Scientist: How does a binder cover exposed hydrophobic side chains when carboxylates and amides, which are costly to take out of water, sit right beside them? That is the problem at a largely helical site on a DUF1330 domain-containing protein from Pseudomonadota.

The target sequence is: MKGYWLILGSDVKDAVAQDQYAALWKPIASRFQAKVRVLDASVVLREAHTTRRVVVVEFPSVALARACYDDAAYQDAIQFALVASHRELLIIEGDLA

The starting minibinder, 80 residues long, is: SAREEALELFDSLSDEELRRLYRRARKVAEDPGREELEELTEVFVEAARARGRSDMVGRMLAVEVLSRALAEYRARRAAQ

Structure prediction before any mutation:
């Protein structure tokens, strides 16, 4: 069993904020063994009201997925992501691979 | 939050300081690059530190100013 972030987002409205978020995310991802599982970046939308992007982040466990989100460095970084776009983030336990 | 502090800082800057910061941001908006963004961000981090604010406040101030400079640049290009 692994942990996942499922991120359902709008188009990026502020590319500068997105770039700052990406820069801060890189060392955090390493500390929590996070892997961004982007499949060709293609998303086929059907019943999508506001979702335009989907990101899946895989962690070795749901405990690490939860700890990453609650980490002080991530709570700083997320402020840039929320300027960059609108998104919903859900944490689940499973095995999606 | 760092965003709220950055907006407070932005509103408190003198016209002279804003003009100086915008001059730097406009150069990046006209010729963007990763290294130029990193150098610009350090200028804002130093400005925030000089006012007793955290590095995160400085990074958010950089987002605010550069995003506005980019919007100005795009508006000028669209009008030409």
């Amino acid at each position: 069993m692994k942990g996942y972030w499922l991120i359902l987002g709008s188009d990026v409205k502020d590319a500068v904020a997105q770039d700052q978020y990406a820069a801060l995310w890189k060392p955090i991802a390493s500390r929590f063994q996070a892997k961004v599982r982007v499949l060709d970046a293609s998303v086929v939308l059907r019943e999508a009201h506001t979702t335009r992007r989907v990101v899946v982040v895989e962690f070795p466990s749901v405990a690490l997925a939860r700890a990453c989100y609650d980490d002080a460095a991530y709570q700083d970084a997320i402020q840039f992501a929320l300027v960059a776009s609108h998104r919903e983030l859900l944490i689940i336990e499973g095995d999606l691979a | 939050s760092a965003r709220e502090e950055a907006l407070e800082l932005f509103d408190s800057l003198s016209d002279e300081e804003l003009r100086r910061l915008y001059r730097r941001a406009r150069k990046v908006a006209e010729d963007p690059g990763r290294e130029e963004l990193e150098e610009l961000t350090e200028v804002f981090v130093e400005a925030a530190r000089a006012r007793g604010r955290s590095d995160m406040v400085g990074r958010m101030l950089a987002v605010e100013v550069l995003s506005r400079a980019l919007a100005e640049y795009r508006a000028r290009r669209a009008a030409q």

Colleague: All the structures and binding effects here are computed predictions, not experimental observations. Substitutions are always in the binder, and each variant is compared with the reference, the best design up to that point.

Scientist: Take A2N+R59W, in helices 1 and 4. What do the original residues touch, and how does the variant fare?

Colleague: The start has no reliable placement on the target, so its contacts are unknown. The variant scores below it. Its placement is uncertain too, which leaves no structural explanation.

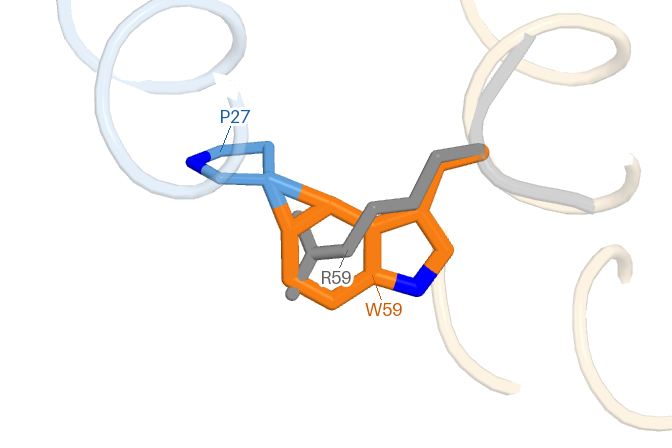
R59W near target P27, with the old binder laid onto the new pose; old side chains are gray, new ones orange and target residues blue. Here and below, any dashes link polar atoms that lie close in one sampled model; some don't hold up in repeat predictions, and the text doesn't count them.

Scientist: What about S1H+R59V, changing the N-terminal residue and putting a small hydrophobe at 59?

Colleague: Again the old contacts are unknown. Predicted affinity is lower, and there is no dependable pose to show why. The start remains the reference.

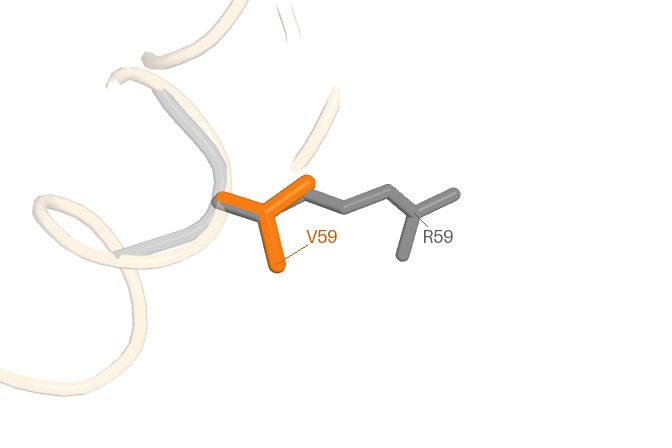
R59V, with the old binder laid onto the new pose and no target residue close enough to draw.

Scientist: L37Q replaces a helix 3 leucine, also without assignable contacts, with an amide. What happens?

Colleague: It scores far above the start and becomes the reference. The binder now has a defined pose, in which Q37 just grazes target D19. A polar group may suit that acidic neighborhood better than leucine, though so light a contact hardly explains so large a gain.

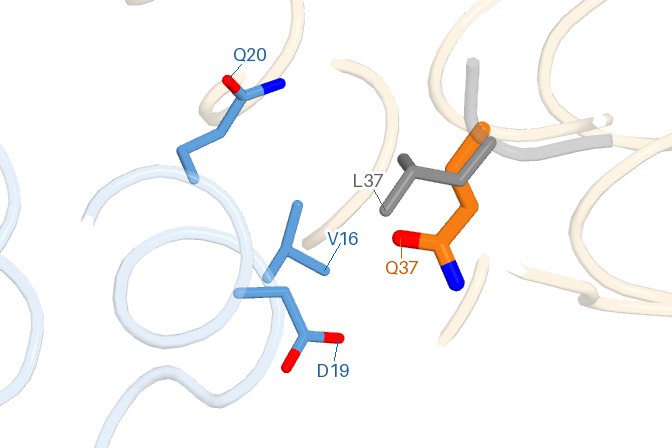
L37Q with target V16, D19 and Q20.

Scientist: With Q37 in place, what does R59E+V63Y do in helix 4?

Colleague: R59 hydrogen-bonds to target Q20 and lies against L24 and F80, while V63 nestles among target V16, A17, Q20 and F80. The predicted effect is strongly negative, and the pose becomes uncertain. Reversing the charge might disrupt the arginine's interactions, or tyrosine might be too bulky; the pair cannot separate these.

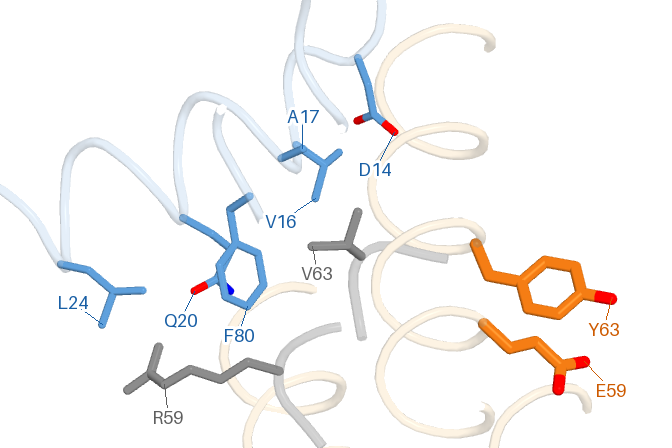
R59E+V63Y laid onto the reference pose, near target V16, A17, Q20, L24 and F80.

Scientist: And Q37R+V57A+S67N?

Colleague: Q37 has its light contact with target D19. In helix 4, V57 has no persistent partner and S67 hydrogen-bonds to target D14. The modelled interface improves, and all three substitutions carry forward. R37 forms a salt bridge with D19, and N67 keeps the D14 bond while also meeting target V16, although binder M60 loses contact with target Q79. Charge pairing and added packing are plausible reasons, but no single substitution can take the credit.

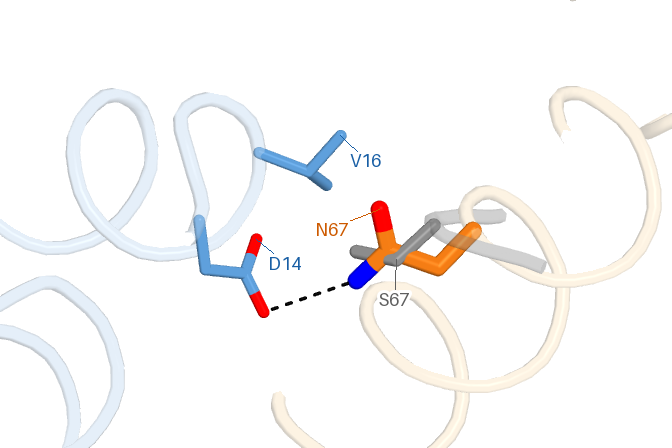
S67N with target D14 and V16.

Scientist: How about T41I+A62F, which makes helices 3 and 4 more hydrophobic?

Colleague: T41 hydrogen-bonds to target Q20, and A62 makes no lasting contact. Predicted affinity is higher, so this becomes the reference. I41 only brushes Q20, but the F62 ring now rests against it. The new packing may outweigh the lost hydrogen bond, though the two contributions are not isolated.

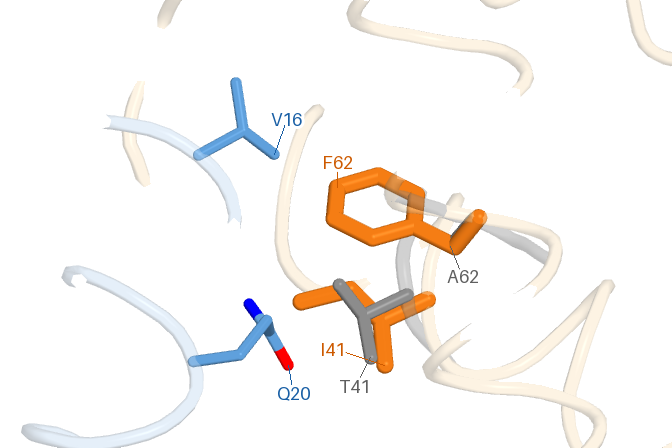
T41I+A62F with target V16 and Q20.

Scientist: What follows from A2Q+N67L?

Colleague: The backbone of A2 hydrogen-bonds to target Q79, while N67 bonds to target D14 and touches V16. This variant scores far below the reference and cannot be placed reliably. Leucine's side chain cannot donate a hydrogen bond to D14, which may matter, but position 2 could contribute as well.

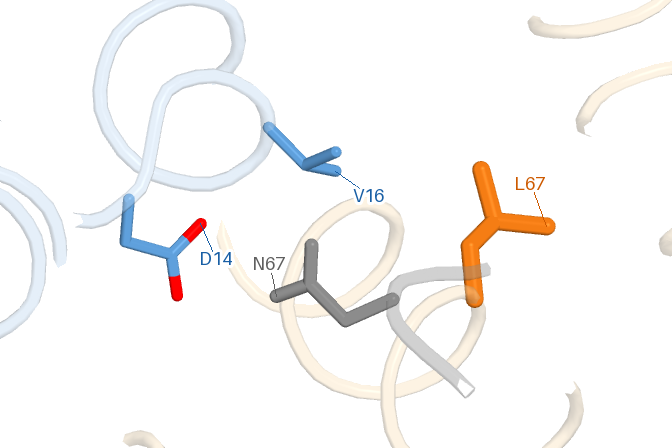
N67L laid onto the reference pose, beside target D14 and V16.

Scientist: M56F+L66E alters two well-separated points along helix 4. What is there?

Colleague: M56 lies against target L24, D76 and F80, and L66 against target V16. The modelled interface deteriorates sharply. Both new residues keep the same partners, so the contacts alone do not explain it. Perhaps a rigid ring fits less well than flexible methionine, or a carboxylate is costly beside valine.

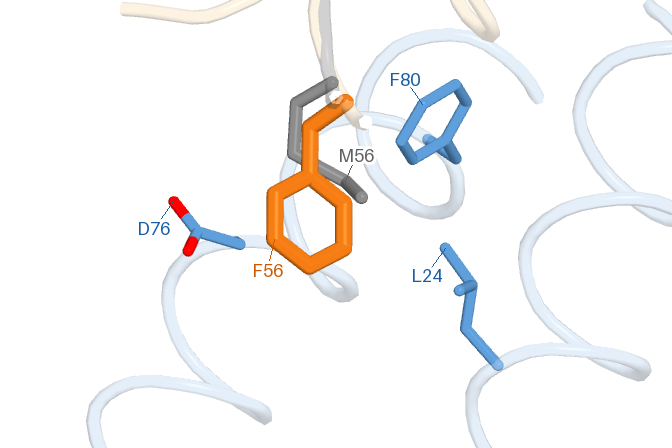
M56F with target L24, D76 and F80.

Scientist: Consider M56I+V63F+N67S.

Colleague: In the reference, M56 covers target L24, D76 and F80, V63 meets target V16, A17 and F80, and N67 engages target D14 and V16. Predicted affinity is much lower, with no trustworthy pose. Serine at 67 is compatible with a defined pose in an earlier reference, so I suspect branching at 56 or bulk at 63 more.

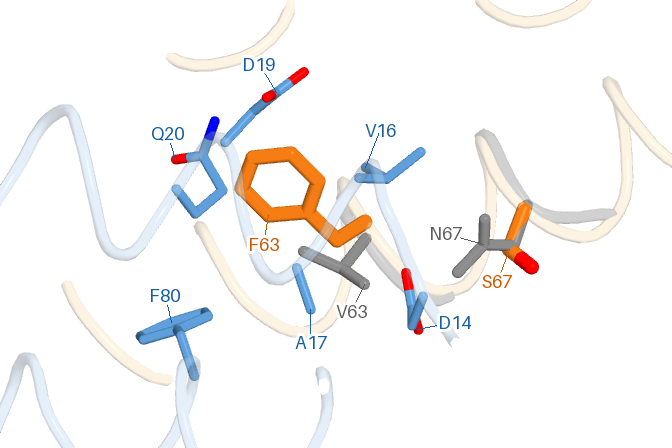
V63F and N67S laid onto the reference pose, near target D14, V16, A17 and F80.

Scientist: And M56T+V63F+A69V?

Colleague: M56 and V63 have those same partners, sharing target F80, while A69 in helix 4 has no regular contact. The predicted effect is strongly negative, and the placement is again unresolved. Threonine may lack methionine's reach, and phenylalanine may crowd the space valine fills, but neither is tested alone.

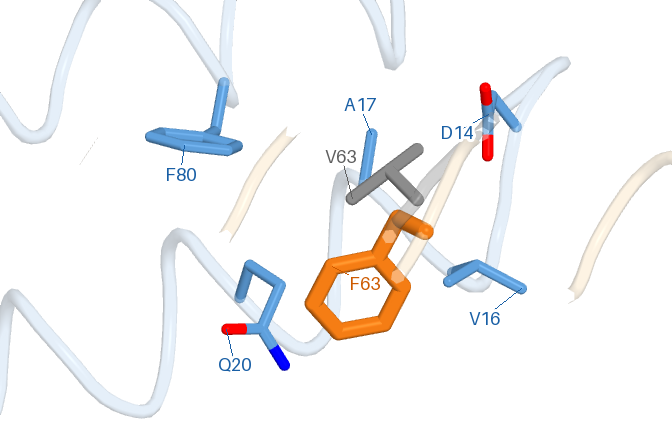
V63F laid onto the reference pose, near target V16, A17, Q20 and F80.

Scientist: What does A2K do by itself, given alanine's backbone hydrogen bond to target Q79?

Colleague: It scores below the reference. K2 leans against Q79, but the hydrogen bond is gone. The longer side chain possibly shifts the start of helix 1, exchanging a directional interaction for a looser one.

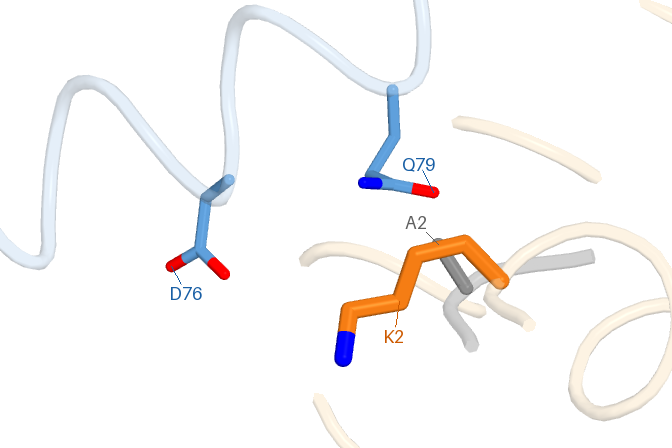
A2K with target D76 and Q79.

Scientist: L66P changes the leucine that rests on target V16. How does that compare?

Colleague: Predicted affinity is far lower, and no clear pose emerges. Proline lacks the backbone NH needed for helical hydrogen bonding, so it probably distorts helix 4 as well as removing leucine's contact.

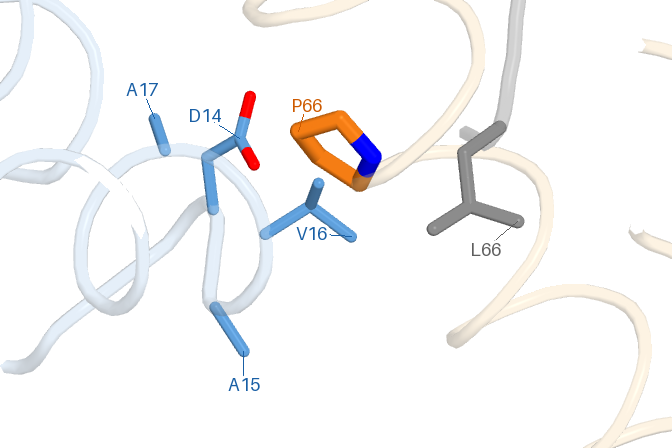
L66P laid onto the reference pose, near target D14, A15, V16 and A17.

Scientist: What about a pair of aromatics, M60F+V63F?

Colleague: M60, also in helix 4, contacts target F80 and V83, and V63 sits against target V16, A17 and F80. The variant scores far below the reference, without a reliable placement. Overcrowding is a reasonable guess. Every variant with a ring at 63 has fared badly, though always alongside other substitutions.

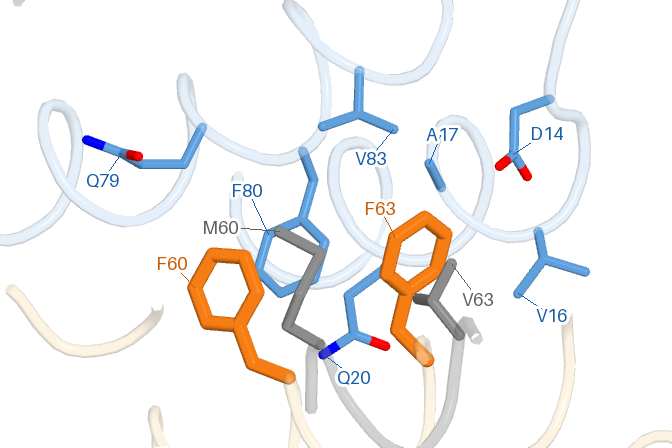
M60F+V63F with target V16, A17, Q79, F80 and V83.

Scientist: How does A2Q+R59L+L66G fare?

Colleague: A2 bonds through its backbone to target Q79, R59 bonds to target Q20 while covering L24 and F80, and L66 touches target V16. The predicted effect is large and negative, and the new contacts cannot be assigned. Leucine cannot reproduce arginine's side-chain hydrogen bond, and glycine both removes packing and tends to loosen helices, so several causes are possible.

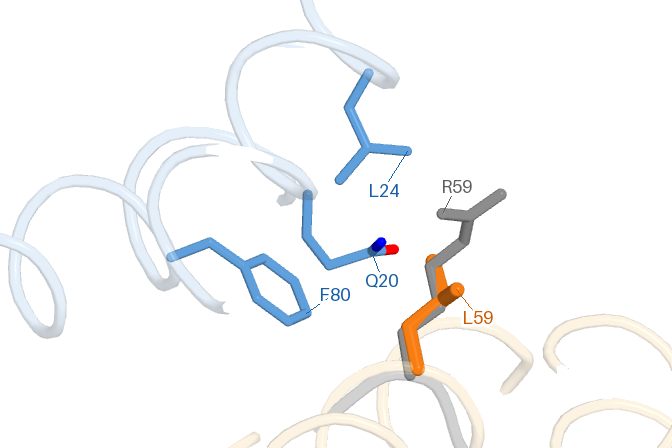
R59L laid onto the reference pose, with target Q20, L24 and F80.

Scientist: M60F+F62A in effect moves a ring along helix 4. What is the result?

Colleague: Beforehand, M60 meets target F80 and V83, and F62 lies on target Q20. The modelled interface deteriorates greatly. F60 touches target Q79 and F80 but not V83, and A62 has no stable partner. Binder I41 and R59 now press against Q20, while A2 loses its bond to Q79 and M56 loses target L24. These scattered changes suggest that the binder settles into a poorer fit.

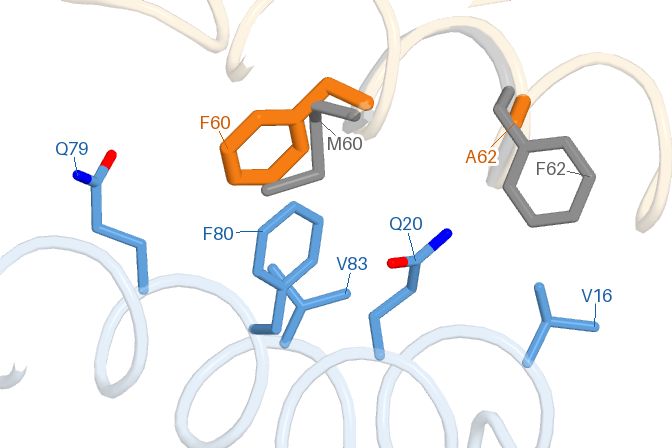
M60F+F62A with target V16, Q20, Q79, F80 and V83.

Scientist: L66V keeps a hydrophobe facing target V16, but a shorter one. Does that matter?

Colleague: Predicted affinity is lower. V66 still reaches V16, so the partner is unchanged. Valine may cover it less fully, or its branching close to the backbone may suit the helix less well.

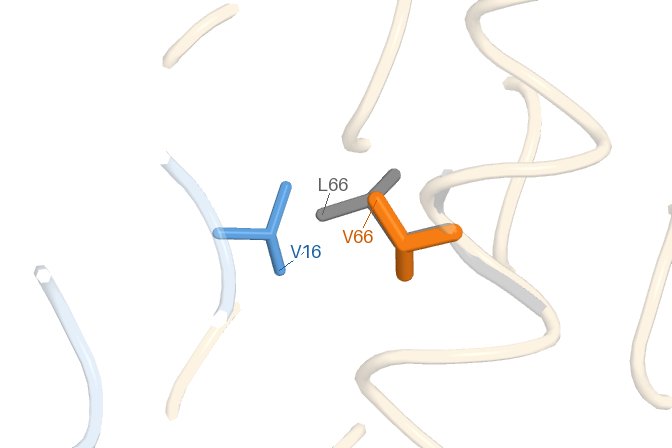
L66V beside target V16.

Scientist: And V63S, placing a hydroxyl where valine meets target V16, A17 and F80?

Colleague: That scores far below the reference. S63 hydrogen-bonds to target Q20 in place of those contacts. Binder R59 gains packing and a backbone hydrogen bond with Q20, but F62 leaves Q20 and M60 leaves target V83. New hydrogen bonds apparently cannot repay the lost nonpolar fit.

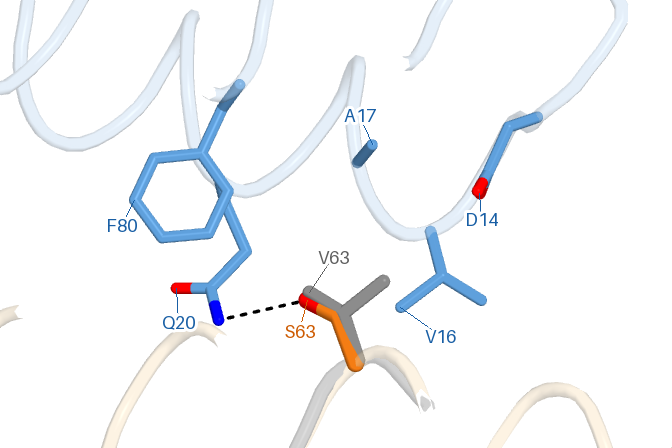
V63S with target V16, A17, Q20 and F80.

Scientist: What about R59W+F62H?

Colleague: Both original residues engage target Q20, R59 by a hydrogen bond and F62 by packing, and R59 also lies along target L24 and F80. The predicted effect is strongly negative, leaving the pose uncertain. Tryptophan may not match arginine's flexible reach, and histidine offers a smaller, more polar ring, but their effects cannot be separated.

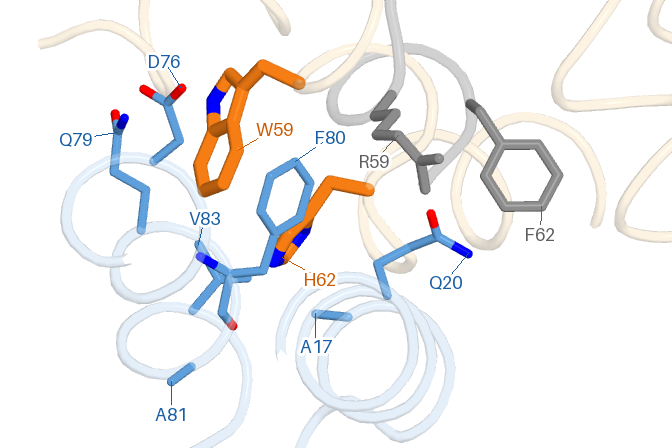
R59W+F62H laid onto the reference pose, near target A17, Q20, D76, F80 and V83.

Scientist: Which design is best overall?

Colleague: The reference established by T41I+A62F. It differs from the start by L37R+T41I+V57A+A62F+S67N, scores far above it and has a confidently predicted interface.

Its sequence is: SAREEALELFDSLSDEELRRLYRRARKVAEDPGREEREELIEVFVEAARARGRSDMAGRMLFVEVLNRALAEYRARRAAQ

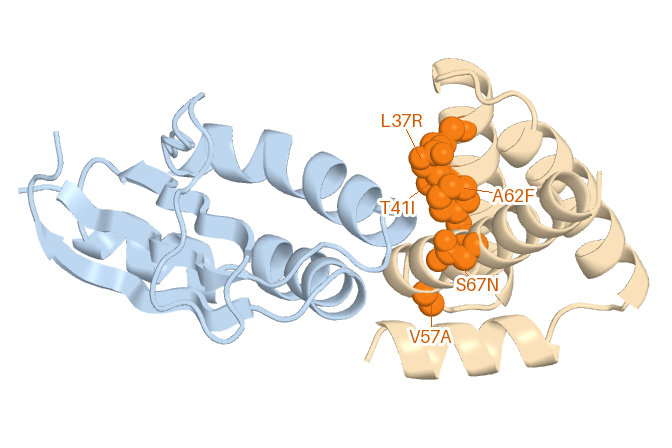
The whole final complex, with the target pale blue, the binder pale orange and side chains that differ from the start as orange spheres.

Scientist: So what does this target want from a binder?

Colleague: The predictions favor a closely fitted hydrophobic face on helix 4. Flexible methionines at 56 and 60 share target F80 and reach L24 and V83 respectively. A compact, nonpolar valine at 63 fits target V16, A17 and F80, leucine at 66 covers V16, and phenylalanine at 62 lies on target Q20.

Around that face, they favor polar partners: arginine at 37 for target D19, arginine at 59 bonding to target Q20 while covering L24 and F80, a donor such as asparagine at 67 for target D14, and alanine at 2 with its backbone bonded to target Q79. Several of these preferences rest on combined substitutions and are less certain individually.

Single substitutions argue strongly against serine at 63 and proline at 66, and more moderately against valine at 66 and lysine at 2. The combined variants also suggest avoiding aromatic rings at 56, 60 and 63, and keeping the arginine at 59.